Target, N-formylglutamate deformylase from Burkholderiaceae (possibly one domain of it): MSDLYTLTRGHAPLLISIPHLGTYIPDALRNQYTEAALTVADTDWHLSRLRKNHANVLLWEAHSIASVLPRLFEGKLPELNIGTQDGRTAAETVLQATVNAAQESNYPWVANGRFKGGFITRHFGAPRHGVHAVQLEMCQITYMEEAPPFAFVPERAQAVGPTLQKMVSRALEAVVAL

Starting design, a 77-residue minibinder: SNNREKATVGQRKPDGTVYIVDVYPDDDDPDAKVVRVTRSSAKGRSVSVVKVPKSELREYLRKLSEKLGLPLSGLLP

In silico complex, binder last:
């Protein structure tokens, strides 16, 4: 039995929101838990449905950004930027589970640095009400070229995919254990 | 709370060495931050703690990033 398939299809208290097209998500997560371009009302509907049967749910907001973007920041970003609005949007154990998974990789990561959470995370994250929201702002270089023609790079995506799946799985396990 | 203002960068290098860099407010001086560098390897663990004026933090982290080979720009607002 594969450990990578520990998430129960359609029954896990997990919503992955991708506000913008082009953010890489491993197929195991995309096929069951991922919704693109959700409105506020759609997100509320999905969270209400999950909360019907689960005391705590994980909302994963998936974003991507160029690793070098001088108009916004100096130098190169760490590849994995994890945000919980300084603990306001998710329980500390959820953040630590996410970080521990990232730490098992060789990718540089940051927690609650420049990118602390996008709109979805800020608006819906309410751990006192059972919604734990985590943003991942992932550098595009981990799965694509950051110069024209901005090509998807399958080898890079294949390399980062296991780390992304582990981060989500560990965060979800922490949510369920609350 | 210290939790709300702590930013942390980490990386495991290919040789297994782990760097953790924390930046958080100084308990006594509101115009300073604390930069803590933890280096862990098979040989042991070392910790460096330096108090840095906020006005000097950007340049301090830039130099530290070069020294450690670790991207620290995510620690700056």
């Amino acid at each position: 039995m594969s450990d990578l398939y520990t998430l129960t299809r359609g029954h896990a208290p997990l919503l992955i929101s991708i506000p913008h097209l082009g953010t890489y998500i491993p197929d195991a997560l995309r096929n069951q838990y991922t919704e693109a371009a959700l409105t506020v009302a759609d997100t509320d509907w999905h969270l209400s449905r999950l909360r019907k049967n689960h005391a705590n749910v994980l909302l994963w907001e998936a974003h991507s950004i160029a690793s070098v973007l001088p108009r916004l920041f100096e130098g190169k970003l760490p590849e994995l930027n994890i945000g919980t609005q300084d603990g306001r949007t998710a329980a500390e154990t959820v953040l630590q589970a996410t970080v521990n998974a990232a730490q098992e990789s060789n990718y540089p990561w940051v927690a609650n640095g420049r990118f602390k959470g996008g709109f979805i995370t800020r608006h819906f994250g309410a751990p006192r009400h059972g919604v734990h929201a985590v943003q991942l702002e992932m550098c595009q270089i981990t799965y694509m070229e950051e110069a024209p023609p901005f090509a998807f790079v399958p080898e890079r995506a294949q390399a980062v995919g296991p780390t992304l799946q582990k981060m989500v799985s560990r965060a979800l396990e922490a949510v369920v254990a609350l | 709370s210290n939790n709300r203002e702590k930013a942390t960068v980490g990386q495991r290098k290919p040789d297994g060495t782990v760097y953790i860099v924390d930046v958080y407010p100084d308990d006594d001086d509101p115009d300073a931050k604390v930069v803590r560098v933890t280096r862990s390897s098979a040989k042991g663990r070392s910790v460096s703690v330096v108090k840095v004026p906020k006005s000097e933090l950007r340049e301090y982290l830039r130099k530290l990033s070069e020294k450690l080979g670790l991207p620290l720009s995510g620690l700056l607002p």

The site centred on the target's W109–A111 strand. The binder's first strand paired with it through the backbones of T8 and G10, while binder I20 rested against target W109. A late binder loop met the target's loops around E74 and R114, and binder R58 formed a salt bridge with that glutamate. All structures and outcomes here were model predictions, with no experimental testing.

## Candidate 1: S41D and S73N

Binder S41, in the third strand, had no lasting target contact. Loop residue S73 hydrogen-bonded to the backbone of target E74 and K76. Against the starting design, the variant lost on predicted affinity.

D41 also made no steady contact. N73 kept both bonds and added contacts with target L77 and R114, while binder L76 lost its bond to R114. That exchange did not clearly explain the loss.

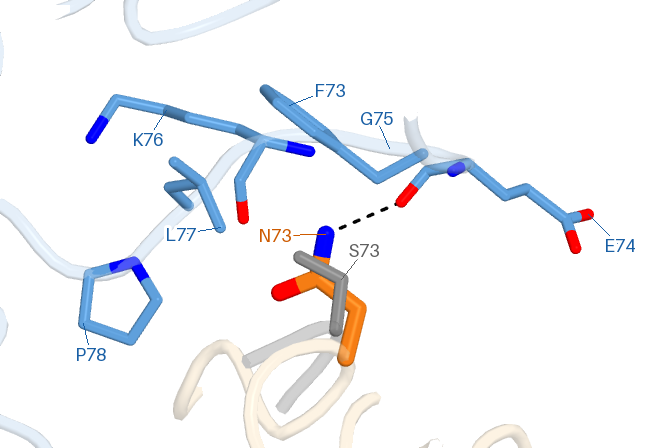
S73N near target F73–P78, with the old side chain gray, the new one orange and target residues blue. In every panel, a dashed line is a polar contact in that particular model; the text goes by what most predictions agree on, which may be fewer bonds.

## Candidate 2: R12Y and L76W

Binder R12, in the first strand, bonded to target Q103's backbone and, through its own backbone, to N106. Loop residue L76 made a backbone bond to target R114. Together, the substitutions greatly destabilized the modelled complex.

Both backbone bonds survived, but Y12 lost Q103. Arginine's long, flexible hydrogen-bond donor may have suited that helix end better, though the bulk of W76 could also have hurt.

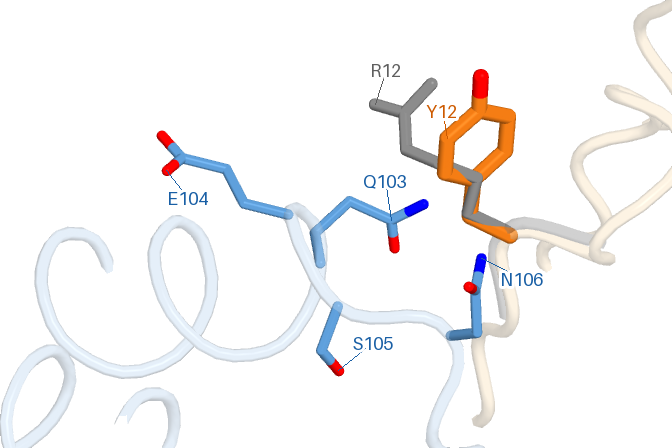
R12Y beside target Q103–N106.

## Candidate 3: Q11F and L70A

Binder Q11, in the first strand, bonded to target N106's backbone and lay against P108, which loop residue L70 only grazed. The binder with both substitutions was predicted to underperform the running best by far.

F11 still covered P108, but phenylalanine's side chain cannot hydrogen-bond as glutamine's does. Its neighbours G10 and R12 each lost a bond too, suggesting a loosened strand. A70 made no lasting contact, and its share of the loss was unknown.

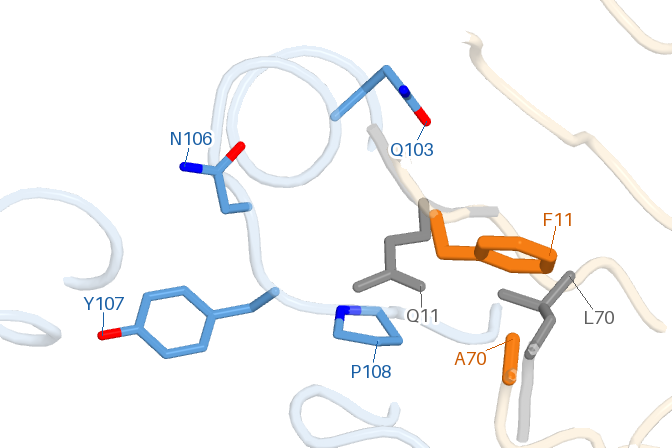
Q11F and L70A with target Q103 and N106–P108.

## Candidate 4: R4A and A7H

Binder R4, in the N-terminal loop, pressed against target R88, another positive charge. A7, in the first strand, brushed target A111–G113. This variant was predicted to bind better and became the running best.

A4 no longer met R88, plausibly relieving repulsion, and H7 settled against target G113. Elsewhere, binder R62 and L72 engaged target E74, and binder S73 shifted to contact target F73, K76, L77 and R114. Neither substitution could be credited alone.

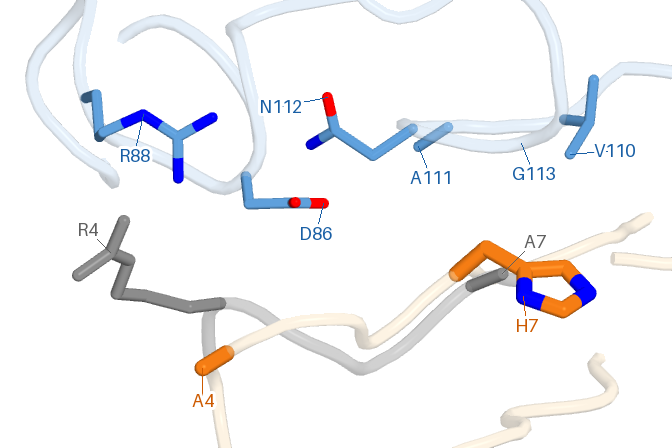
A7H and R4A near target D86, R88 and V110–G113.

## Candidate 5: R12P, I20R, R62H and L76F

Binder R12 bonded to target Q103 and N106, and second-strand I20 lay against target W109. Helical R62 made a salt bridge with target E74, which binder L76 also touched. Predicted binding was greatly diminished.

No reliable pose emerged. Proline lacks a backbone NH, arginine put charge at a hydrophobic contact, and mostly neutral histidine is a poor salt-bridge partner, so several causes were plausible.

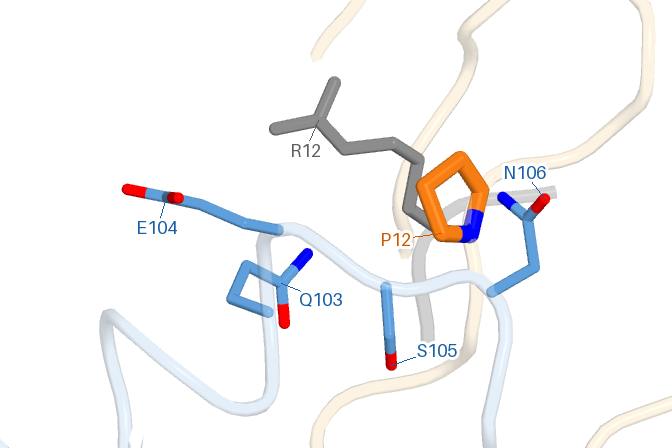
R12P laid onto the earlier design's pose, beside target Q103–N106.

## Candidate 6: V9L and S73N

Binder V9, in the first strand, packed against target V110. Binder S73 touched target F73 and L77 and bonded to K76 and R114. Against the running best, the variant lost heavily on predicted affinity.

L9 only skimmed target P78, W109 and V110. N73 kept much of serine's contact but bonded to target E74 in place of K76. Binder Q11 and R12 both lost their bonds to target N106, suggesting a poorly seated strand in this combination.

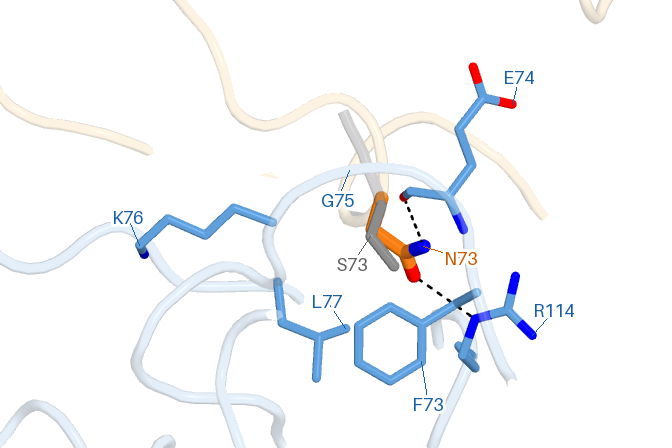
S73N with target F73–L77 and R114.

## Candidate 7: H7Q, T8I, R12K and L76P

Along the binder's first strand, H7 touched target G113, T8 lay on W109 and paired with A111, and R12 bonded to Q103 and N106. Binder L76 touched target E74. The outcome was a much less stable predicted complex.

The variant could not be placed confidently. Altering three strand contacts while stiffening the loop with proline may have removed too much support.

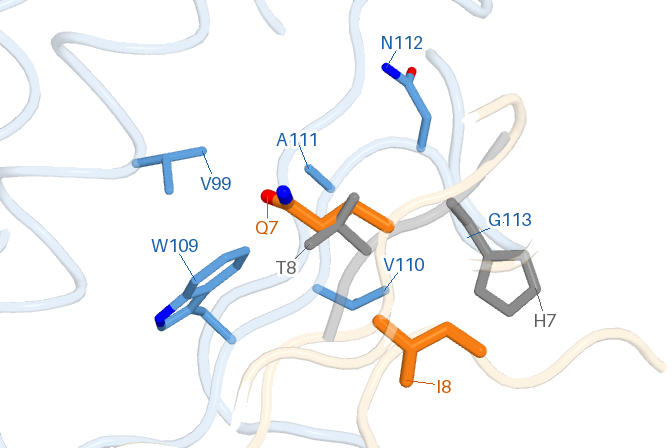
T8I and H7Q laid onto the earlier design's pose, with target V99 and W109–G113.

## Candidate 8: A4R and S73N

Binder A4 had no steady contact, while binder S73 engaged target F73, K76, L77 and R114. This binder fell far short of the running best in predicted binding.

R4 again crowded target R88. N73 traded the bond to target K76 for one to E74, and binder L76 lost its contact with that glutamate. Renewed repulsion fitted the result, although S73N could have contributed.

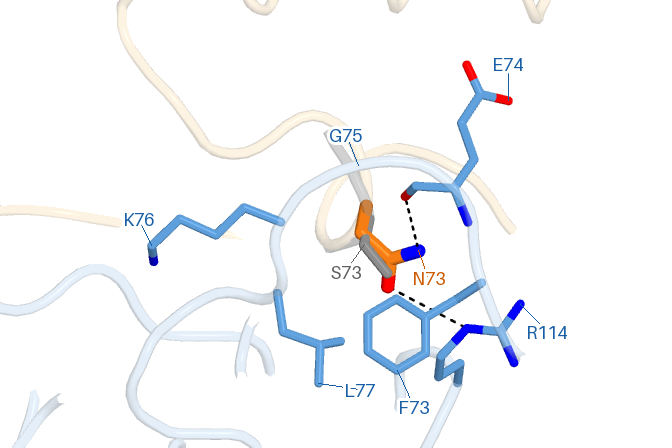
S73N beside target F73–L77 and R114.

## Candidate 9: T8R, G10R, K13R and S73E

Binder T8 and G10 paired with target A111 and W109, and strand residue K13 grazed target N106. Binder S73 sat between the target's F73–L77 stretch and R114. The variant was expected to bind much worse.

Its placement was uncertain. Arginines at 8 and 10 may have crowded the strand pairing, and binder E73 may have been repelled by target E74.

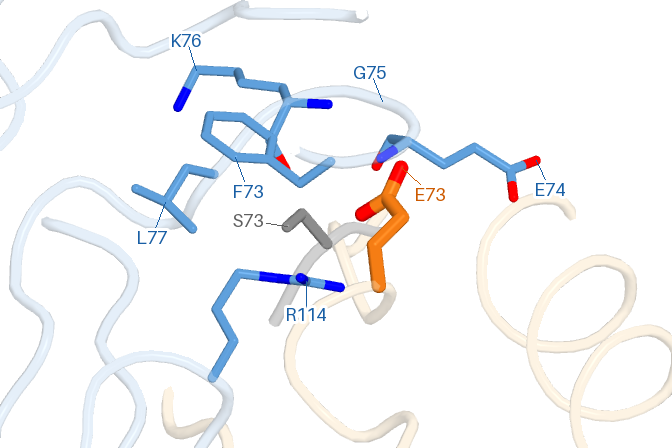
S73E laid onto the earlier design's pose, near target F73–L77 and R114.

## Candidate 10: T8I and R58K

Binder T8 lay against target W109 and paired with A111. Helical R58 formed a salt bridge with target E74. The substitutions sharply diminished predicted binding.

I8 retained W109 but lost the backbone bond to A111. K58 kept the salt bridge, although binder R62 and L72 let go of target E74. Weaker strand pairing or weaker support around the glutamate could have been responsible, even though both swaps looked modest.

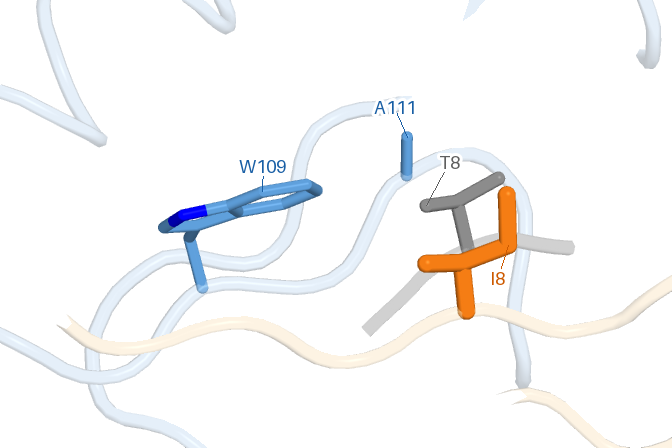
T8I beside target W109 and A111.

## Candidate 11: H7Q, K13Q, L72N and G74R

Binder H7 touched target G113, and K13 brushed target N106. In the binder's loop, L72 rested on target E74, while G74 skimmed target K76, P78 and V110. Against the running best, predicted affinity dropped steeply.

No dependable complex was modelled. Arginine at 74 may have fitted badly near the positive target residues K76 and R114, but its effect was not isolated.

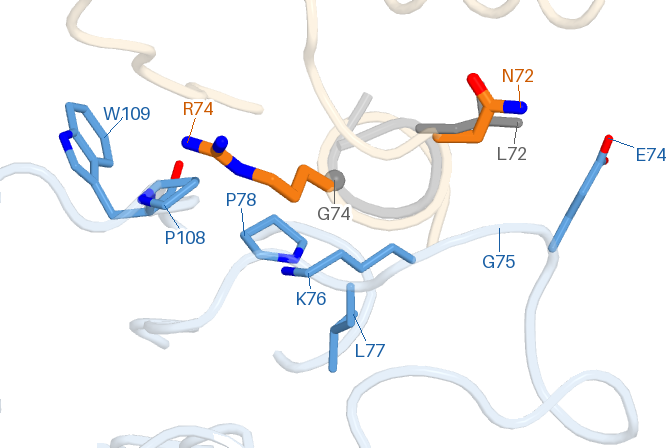
G74R and L72N laid onto the earlier design's pose, with target E74–P78, P108 and W109.

## Candidate 12: V9I and G74I

Binder V9 packed against target V110, and binder G74 lightly touched target K76, P78 and V110. The pair destabilized the predicted complex.

Both isoleucines reached target P78 and V110, and I74 also met R114. However, binder R62 and L72 lost target E74, and binder S73 lost target F73. The added packing may have come at the cost of a loop shape that glycine allowed.

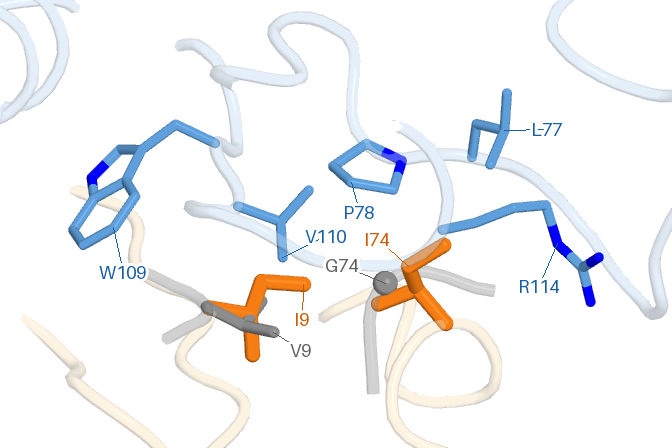
G74I and V9I with target L77, P78, W109, V110 and R114.

## Candidate 13: G10L and Q11V

Binder G10 paired with target W109. Binder Q11 bonded to target N106 and lay on P108. In the prediction, this binder badly underperformed the running best.

It had no trustworthy pose. Leucine may have lacked room beside the tryptophan, and valine could not supply glutamine's side-chain hydrogen bond.

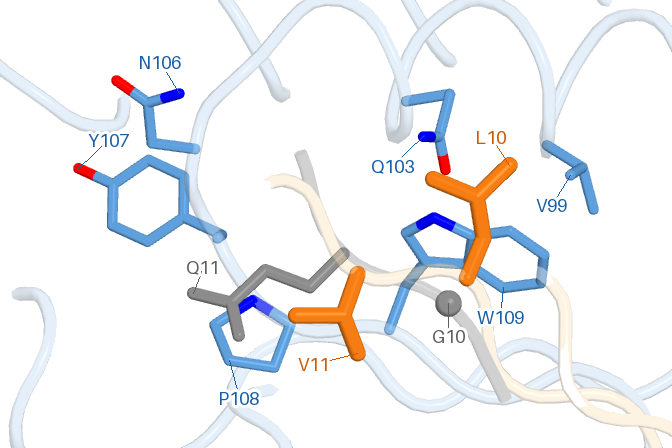
G10L and Q11V laid onto the earlier design's pose, with target V99, Q103 and N106–W109.

## Candidate 14: N3Y, H7A, V9L and S73N

Binder N3, in the N-terminal loop, had no steady contact. H7 touched target G113, V9 touched target V110, and S73 engaged target F73, K76, L77 and R114. The variant was predicted to bind better and became the running best.

Y3 lay across target D86–R88, offering a broad surface without positive charge, while A7 only brushed A111–G113. L9 packed against target P78 and V110. N73 bonded to the backbone of target E74 and K76, and binder G74 to that of R114. These changes came with the loss of binder R62, L72 and L76 contacts to target E74.

V9L and S73N had fared badly in candidate 6, so the difference lay in N3Y, H7A or both. The tyrosine's new contacts made it an appealing but unproven explanation.

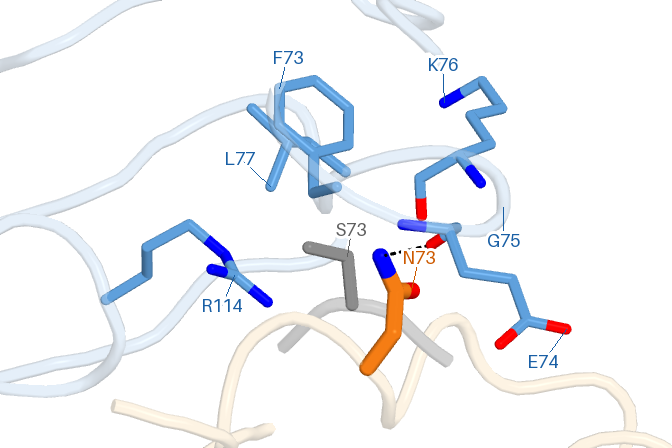
S73N near target F73–L77 and R114.

## Candidate 15: K6L and L76E

Binder loop residue K6 grazed target D86, A111 and N112, and binder L76 grazed target G113 and R114. Modelled binding was strongly diminished.

No convincing pose was found, and such light contacts did not explain the size of the loss. Removing a positive charge near target D86 might have contributed.

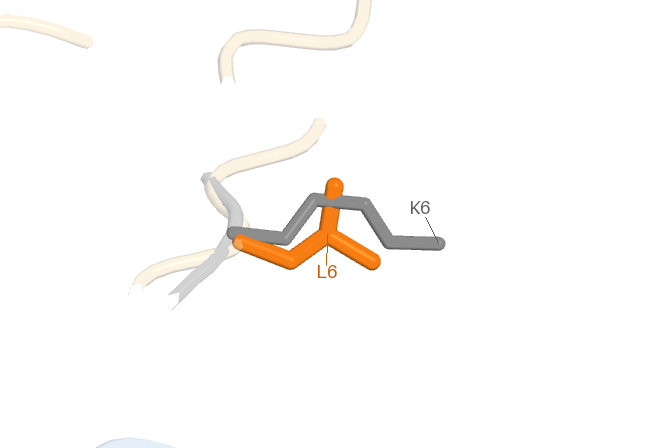
K6L, with no target residue close enough to be drawn.

## Candidate 16: G10M and R12Q

Binder G10 paired with target W109, and binder R12 bonded to target Q103 and N106. Against the running best, the variant lost by a wide margin on predicted affinity.

Its binding position was unresolved. As with the other large residues tried at 10, crowding was plausible, and the shorter Q12 may not have reached Q103.

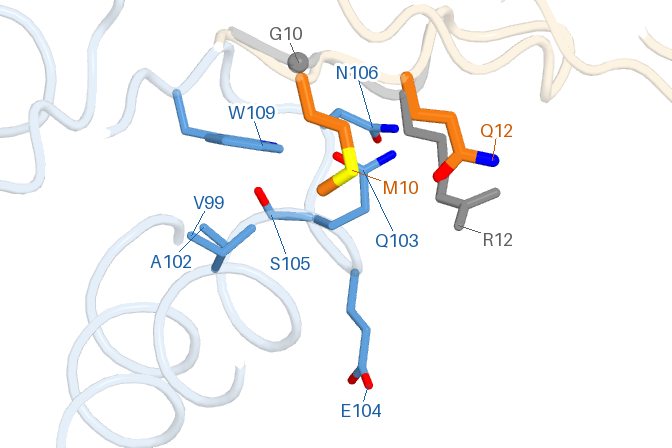
G10M and R12Q laid onto the earlier design's pose, with target V99, A102–N106 and W109.

## The resulting design

Candidate 14 was the overall best, carrying N3Y, R4A, V9L and S73N, with position 7 back to alanine. It had a confidently modelled interface and was predicted to bind far better than the start.

Final sequence: SNYAEKATLGQRKPDGTVYIVDVYPDDDDPDAKVVRVTRSSAKGRSVSVVKVPKSELREYLRKLSEKLGLPLNGLLP

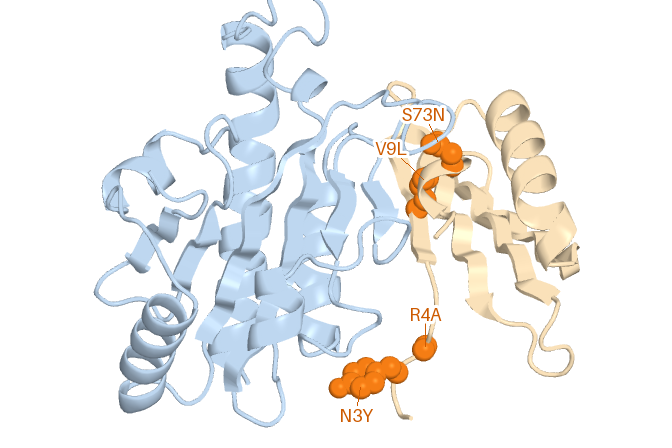
The whole final complex, with the target pale blue, the binder pale orange and side chains that differ from the start as orange spheres.

## What this target wanted

The predictions favored a binder strand paired with target W109–A111, with threonine at 8, glycine at 10 and hydrophobic residues at 9 and 20 against target V110 and W109. Binder Q11 and R12 supplied long hydrogen-bond donors for the backbone of target N106 and Q103. Near target R88, the favored combination was aromatic Y3 and small, neutral A4.

Around the target's loops, the predictions favored binder R58 opposite E74, P71 against P78 and P108, a small polar residue at 73, and backbone bonds from binder G74 and P77 to target R114. L9 and N73 did well only in one context.

They argued against positive charge at binder position 4, bulk at 10 or 74, and replacing T8, Q11, R12 or L76. Since every candidate combined substitutions, each of these preferences remained an inference.